Designing a minibinder against a bacterial SmpA/OmlA domain protein

The target was a bacterial lipoprotein, SmpA/OmlA domain-containing protein.

Target sequence: MSKNKPVTDSTKVESGQGTMVKGINDWEGEVTGVPGPKSRFTRLRIGMSQQQVVDLAGQPTDQGAYVTGKAFIPFYFGSDRSRWEMVYKGQGRLIFSNQSGFGSGYYLTWIIHNANEGGYR

Starting minibinder: SLKEILERAKGLSPKNYDFFKNSYDDIVYRLENGDGDDDDDDVMTEEDAEELLEYYLDILEISEQ

The structures were computed rather than measured, as was every verdict on whether a change strengthened, weakened or maintained binding.

The first candidate put p.Asp18Val and p.Asp41Tyr into the starting design, the initial template, and computed binding went down sharply. Binder Asp18, in helix 2, had only grazed target Met1, and Asp41, in a loop, had only grazed target Pro37. The candidate could not be placed reliably on the target, and such faint contacts did not explain why.

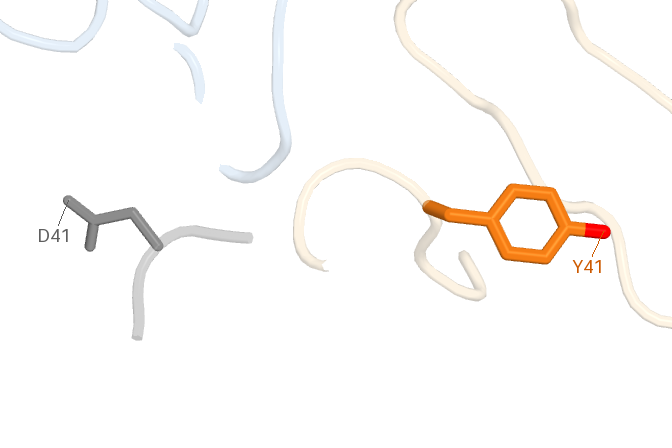
The p.Asp41Tyr site, overlaid on the template's pose, with the old side chain gray and the new one orange; target residues, blue in these close-ups, are too distant to appear. Throughout, dashed lines are the polar contacts of just the one model drawn; the text counts only contacts that most of the models share.

Combining p.Asp26Gln with p.Ile62Met was predicted to stabilize the complex greatly. In helix 2, Asp26 had lacked a steady partner, whereas the longer, neutral glutamine hydrogen-bonded to the backbone of target Asn4. In helix 3, methionine kept isoleucine's contact with target Lys22 and also reached Gly23. Binder Ile59 gained target Arg45, although binder Gln65 lost its backbone hydrogen bond to Lys22. Extra reach may have helped at either site, and this candidate became the template.

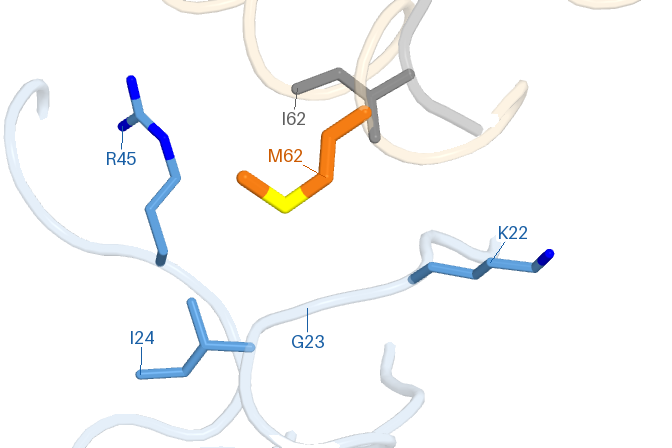
The p.Ile62Met substitution beside target Lys22, Gly23, Ile24 and Arg45.

With p.Phe19Met and p.Arg30Leu, both in helix 2, computed binding fell steeply. Phe19 had rested against target Asn4 and Thr19, while Arg30 had brushed target Gly36 and Pro37. No dependable binding mode emerged. A flexible methionine may have been a poor replacement for the flat ring, but the loss of arginine could also have mattered.

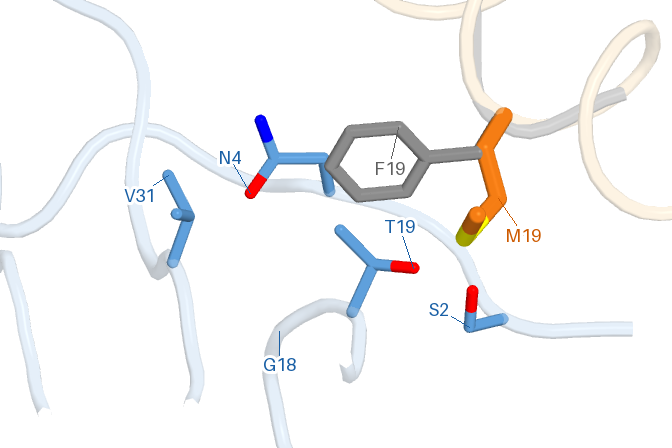
The p.Phe19Met substitution, overlaid on the template's pose, near target Ser2, Asn4, Gly18, Thr19 and Val31.

The pair p.Met44Trp and p.Leu60Ser was predicted to destabilize the complex severely. In the binder's loop, tryptophan added target Gly36 to methionine's contact with Pro37. Position 60 had no regular target partner as either residue. Nearby in helix 3, however, Ile59 lost target Val31 and Ser63 lost target Val21, despite gains elsewhere. Removing a helix-friendly leucine may have unsettled that stretch, or the bulky indole may have nudged the binder.

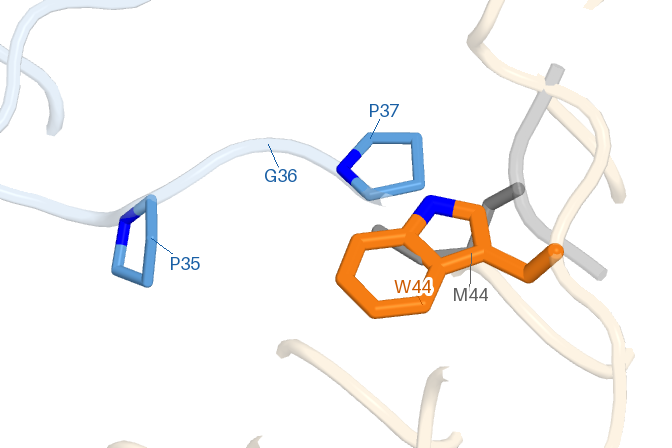
The p.Met44Trp substitution beside target Pro35, Gly36 and Pro37.

Computed binding dropped a long way with p.Arg30Thr and p.Glu51Ser. Glu51, in helix 3, had lain against target Thr42 and hydrogen-bonded to it; serine, probably too short, did neither. Threonine gave up Arg30's light touch on target Gly36 and Pro37. Binder Asp48 also lost Pro37, and binder Tyr56 lost its hydrogen bond to target Asn4, so the damage seemed to spread beyond the shortened side chains.

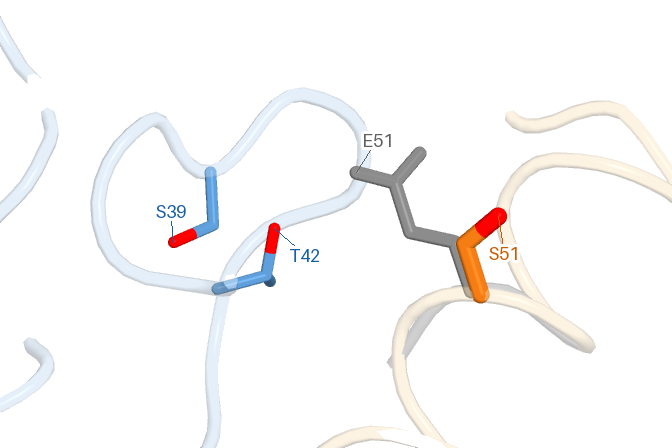
The p.Glu51Ser substitution with target Ser39 and Thr42.

Next came p.Asp48Trp and p.Tyr55Lys, in helix 3, and the predicted destabilization was large. Asp48 had sat against target Pro37 and formed a salt bridge with Lys38. Tyr55 had covered target Thr42 and His113, hydrogen-bonding to the histidine. The candidate had no trustworthy placement. Tryptophan cannot supply the negative charge, and lysine lacks the ring and hydroxyl, so either substitution could have been responsible.

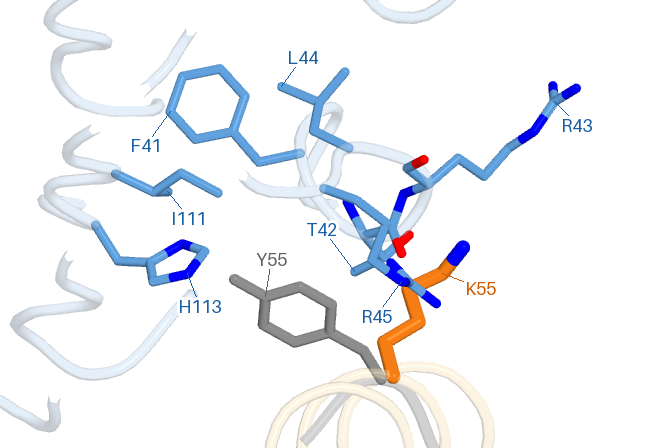
The p.Tyr55Lys substitution, overlaid on the template's pose, among target Phe41, Thr42, Arg43, Leu44, Arg45, Ile111 and His113.

Introducing p.Leu52Val and p.Tyr56Leu sent computed binding far down. Both original helix 3 residues had pressed against target Pro35, and Tyr56 had also hydrogen-bonded to target Asn4 and the Gly33 backbone. The smaller replacements only skimmed the proline, and binder Ser23 and Gln26 lost their hydrogen bonds to Asn4. Proline offers a nonpolar ring to lean on, and these side chains were probably too small to cover it.

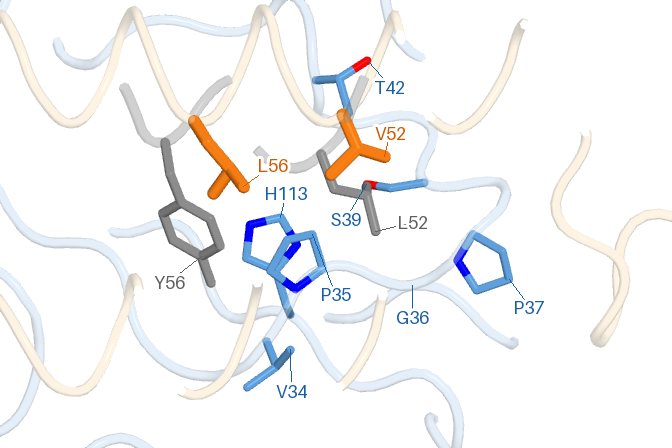
The p.Leu52Val and p.Tyr56Leu substitutions with target Val34, Pro35, Gly36, Pro37, Ser39, Thr42 and His113.

A candidate carrying p.Tyr56Phe and p.Asp58Glu was predicted to be much less stable in complex. Phenylalanine retained the ring that had met target Pro35, without the hydroxyl. Glutamate retained the charge of Asp58, which had formed a salt bridge from helix 3 to target Arg45, but added a carbon. Conservative as both were, the binder's position became uncertain, and this pairing alone could not separate their effects.

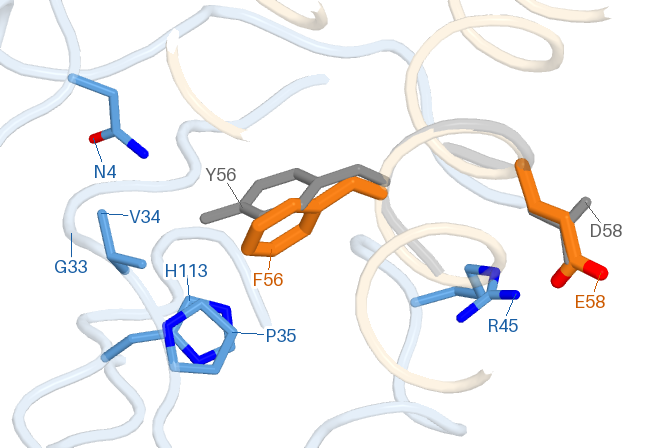
The p.Tyr56Phe and p.Asp58Glu substitutions, overlaid on the template's pose, with target Asn4, Gly33, Val34, Pro35, Arg45 and His113.

For p.Arg30Gln with p.Leu52Phe, computed binding went down heavily. Gln30 just brushed target Pro37, while Phe52 extended leucine's Pro35 contact to Gly36 and Pro37. The binder shifted, gaining a salt bridge from its Asp40 to target Lys38, but helix 2 lost its hydrogen bonds to target Asn4 and its hold on Thr19. The larger ring may have won local contact at the expense of the overall fit.

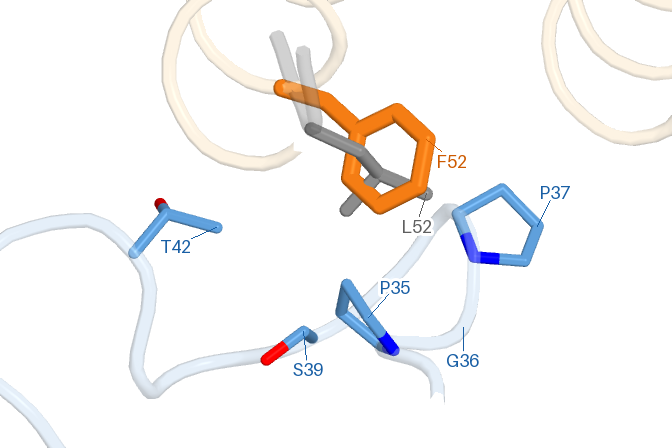
The p.Leu52Phe substitution with target Pro35, Gly36, Pro37, Ser39 and Thr42.

Pairing p.Asp58Glu with p.Ser63Thr was predicted to destabilize the complex markedly. Ser63, late in helix 3, had nestled against target Val21 and hydrogen-bonded to the Lys22 backbone, where threonine's extra methyl might not fit. The new arrangement was too uncertain to read. This second setback involving Glu58 suggested that the bridge to target Arg45 suited the shorter acid, although that substitution was never tested alone.

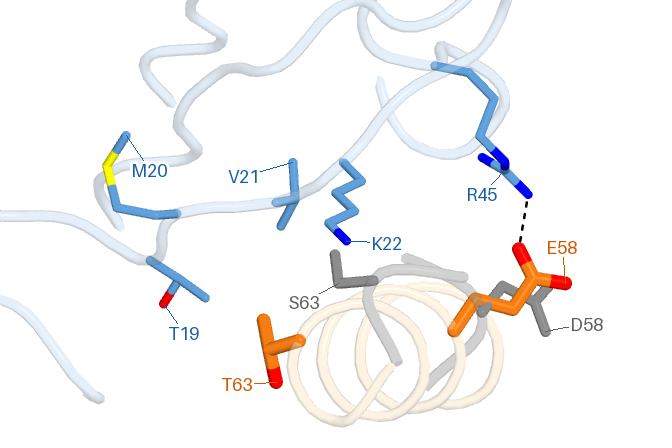
The p.Ser63Thr and p.Asp58Glu substitutions with target Thr19, Met20, Val21, Lys22 and Arg45.

The substitutions p.Asp18Ala and p.Phe19Trp brought a large fall in computed binding. Position 18 had no steady target contact before or after. Tryptophan met target Met1 and Ser2 instead of phenylalanine's partners, Asn4 and Thr19. The binder moved, and its Ser23 and Gln26 lost their hydrogen bonds to Asn4, perhaps because the indole was too large for the original site.

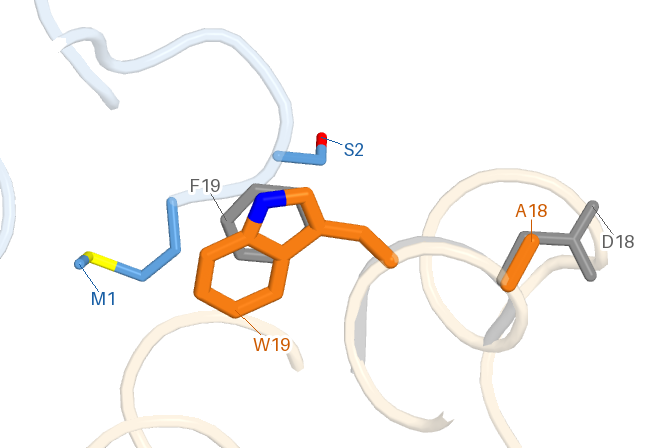
The p.Phe19Trp and p.Asp18Ala substitutions near target Met1 and Ser2, with the template overlaid on the new pose.

Together, p.Phe19Arg and p.Ser63Thr were predicted to destabilize the complex substantially. Arginine put a flexible, charged chain where the ring had met target Asn4 and Thr19, and threonine again added bulk beside target Val21. No convincing placement was found. Every replacement of Phe19 had now fared badly, though always with a second substitution that could share the blame.

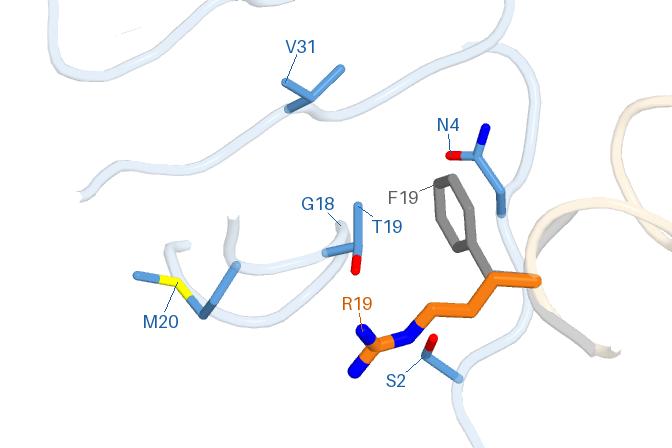
The p.Phe19Arg substitution, overlaid on the template's pose, near target Ser2, Asn4, Gly18, Thr19, Met20 and Val31.

Computed binding was far lower with p.Asp18Tyr and p.Leu52Lys. Asp18 had no lasting target partner to lose, but Leu52 had sat against target Pro35. The prediction did not settle on a reliable arrangement. Burying lysine's charge against a proline would be costly, a plausible explanation that did not rule out a role for the tyrosine.

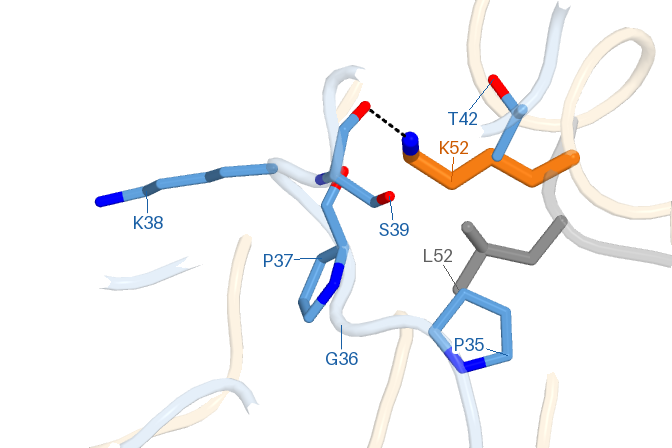
The p.Leu52Lys substitution with target Pro35, Gly36, Pro37, Lys38, Ser39 and Thr42.

With p.Asp18Ser and p.Tyr56Phe, computed binding clearly went up. Ser18, like aspartate, made no steady target contact. Phe56 stayed against target Pro35 while giving up the hydrogen bonds to Asn4 and Gly33. Helix 2 gained contacts: its Phe19 reached target Gly18, Asn22 met target Asn4, and Gln26 met target Pro6. Either substitution might have allowed this closer fit. The tyrosine hydroxyl was apparently dispensable here, which cast further suspicion on Glu58 in the earlier pairing. This candidate became the template.

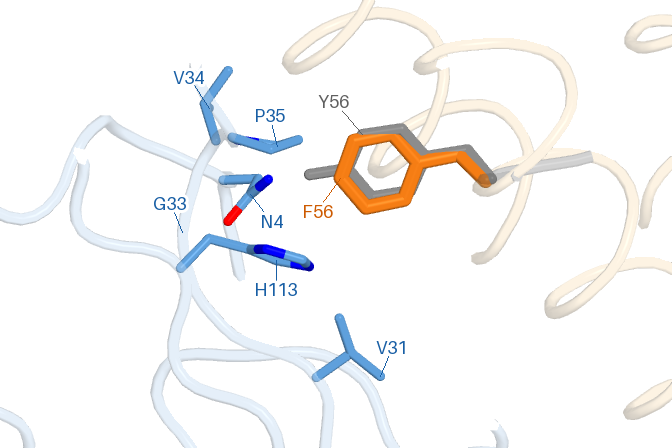
The p.Tyr56Phe substitution with target Asn4, Val31, Gly33, Val34, Pro35 and His113.

In the binder's acidic loop, p.Asp37Gly and p.Asp38Tyr were predicted to destabilize the complex considerably. Neither position held the target before or after, yet the binder shifted. Its Phe19 lost target Asn4, Gly18 and Thr19, while new contacts formed with target Ser2, Val34 and Pro35. The substituted residues' contacts offered no explanation, though altered loop charge or flexibility might have contributed.

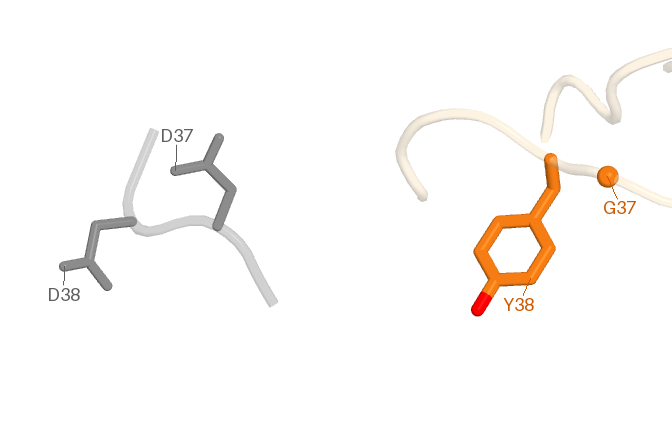
The p.Asp38Tyr and p.Asp37Gly substitutions, with the template overlaid on the new pose and no target residue near enough to draw.

The combination of p.Asp42Glu and p.Met62Ile lowered computed binding dramatically. In the loop, Glu42 lay against target Pro37 and Lys38, where aspartate had only grazed the proline. Restoring isoleucine at position 62 lost methionine's contact with target Gly23. The binder adopted a different orientation altogether, so these changes could have been consequences of the move as much as causes.

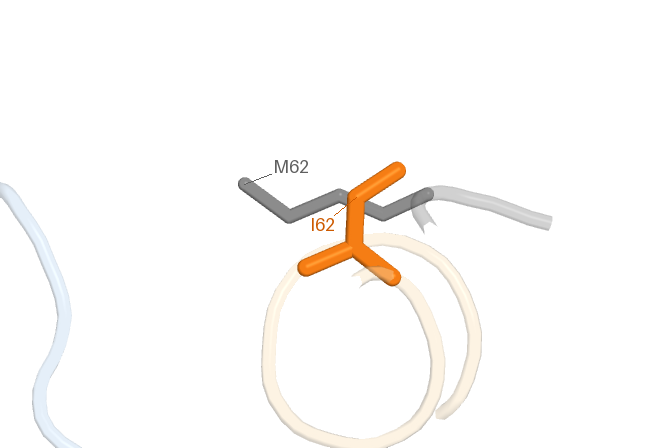
The p.Met62Ile substitution, with the template overlaid on the new pose and no target residue within drawing range.

The best design was therefore the template carrying p.Asp18Ser, p.Asp26Gln, p.Tyr56Phe and p.Ile62Met. Its interface was modelled with confidence, and its predicted binding was far better than the starting design's.

Final minibinder: SLKEILERAKGLSPKNYSFFKNSYDQIVYRLENGDGDDDDDDVMTEEDAEELLEYFLDILEMSEQ

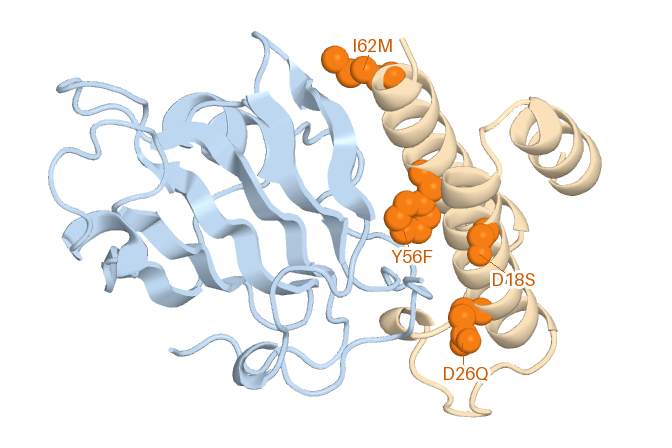
The final complex, with the target pale blue, the binder pale orange and the side chains that differ from the start as orange spheres.

The predictions favor a binder whose helix 3 covers target Pro35 with a medium-sized aliphatic residue, Leu52, and an aromatic ring, Phe56. Around that core, they favor binder Asp48 pairing with target Lys38, the short acid Asp58 pairing with Arg45, Glu51 reaching Thr42, and Tyr55 hydrogen-bonding to His113. Further along, nonpolar Ile59 met target Val31, flexible Met62 reached Gly23, and small, polar Ser63 bonded to the Lys22 backbone.

On helix 2, the predictions favor Phe19 against target Asn4, Gly18 and Thr19, small polar residues at 22 and 23 beside Asn4, and a long, neutral Gln26 against Pro6 and Val34. Binder Arg30 and the loop residue Met44 covered target Pro37.

Since substitutions always came in pairs, individual preferences remain inferences. Still, the predictions argue against resizing Phe19 or Leu52, charging either position, removing the rings at 55 and 56, lengthening Asp58, branching Ser63 or disturbing the acidic loop. They favor preserving the fit of both helices over adding local contact that pulls the binder out of place.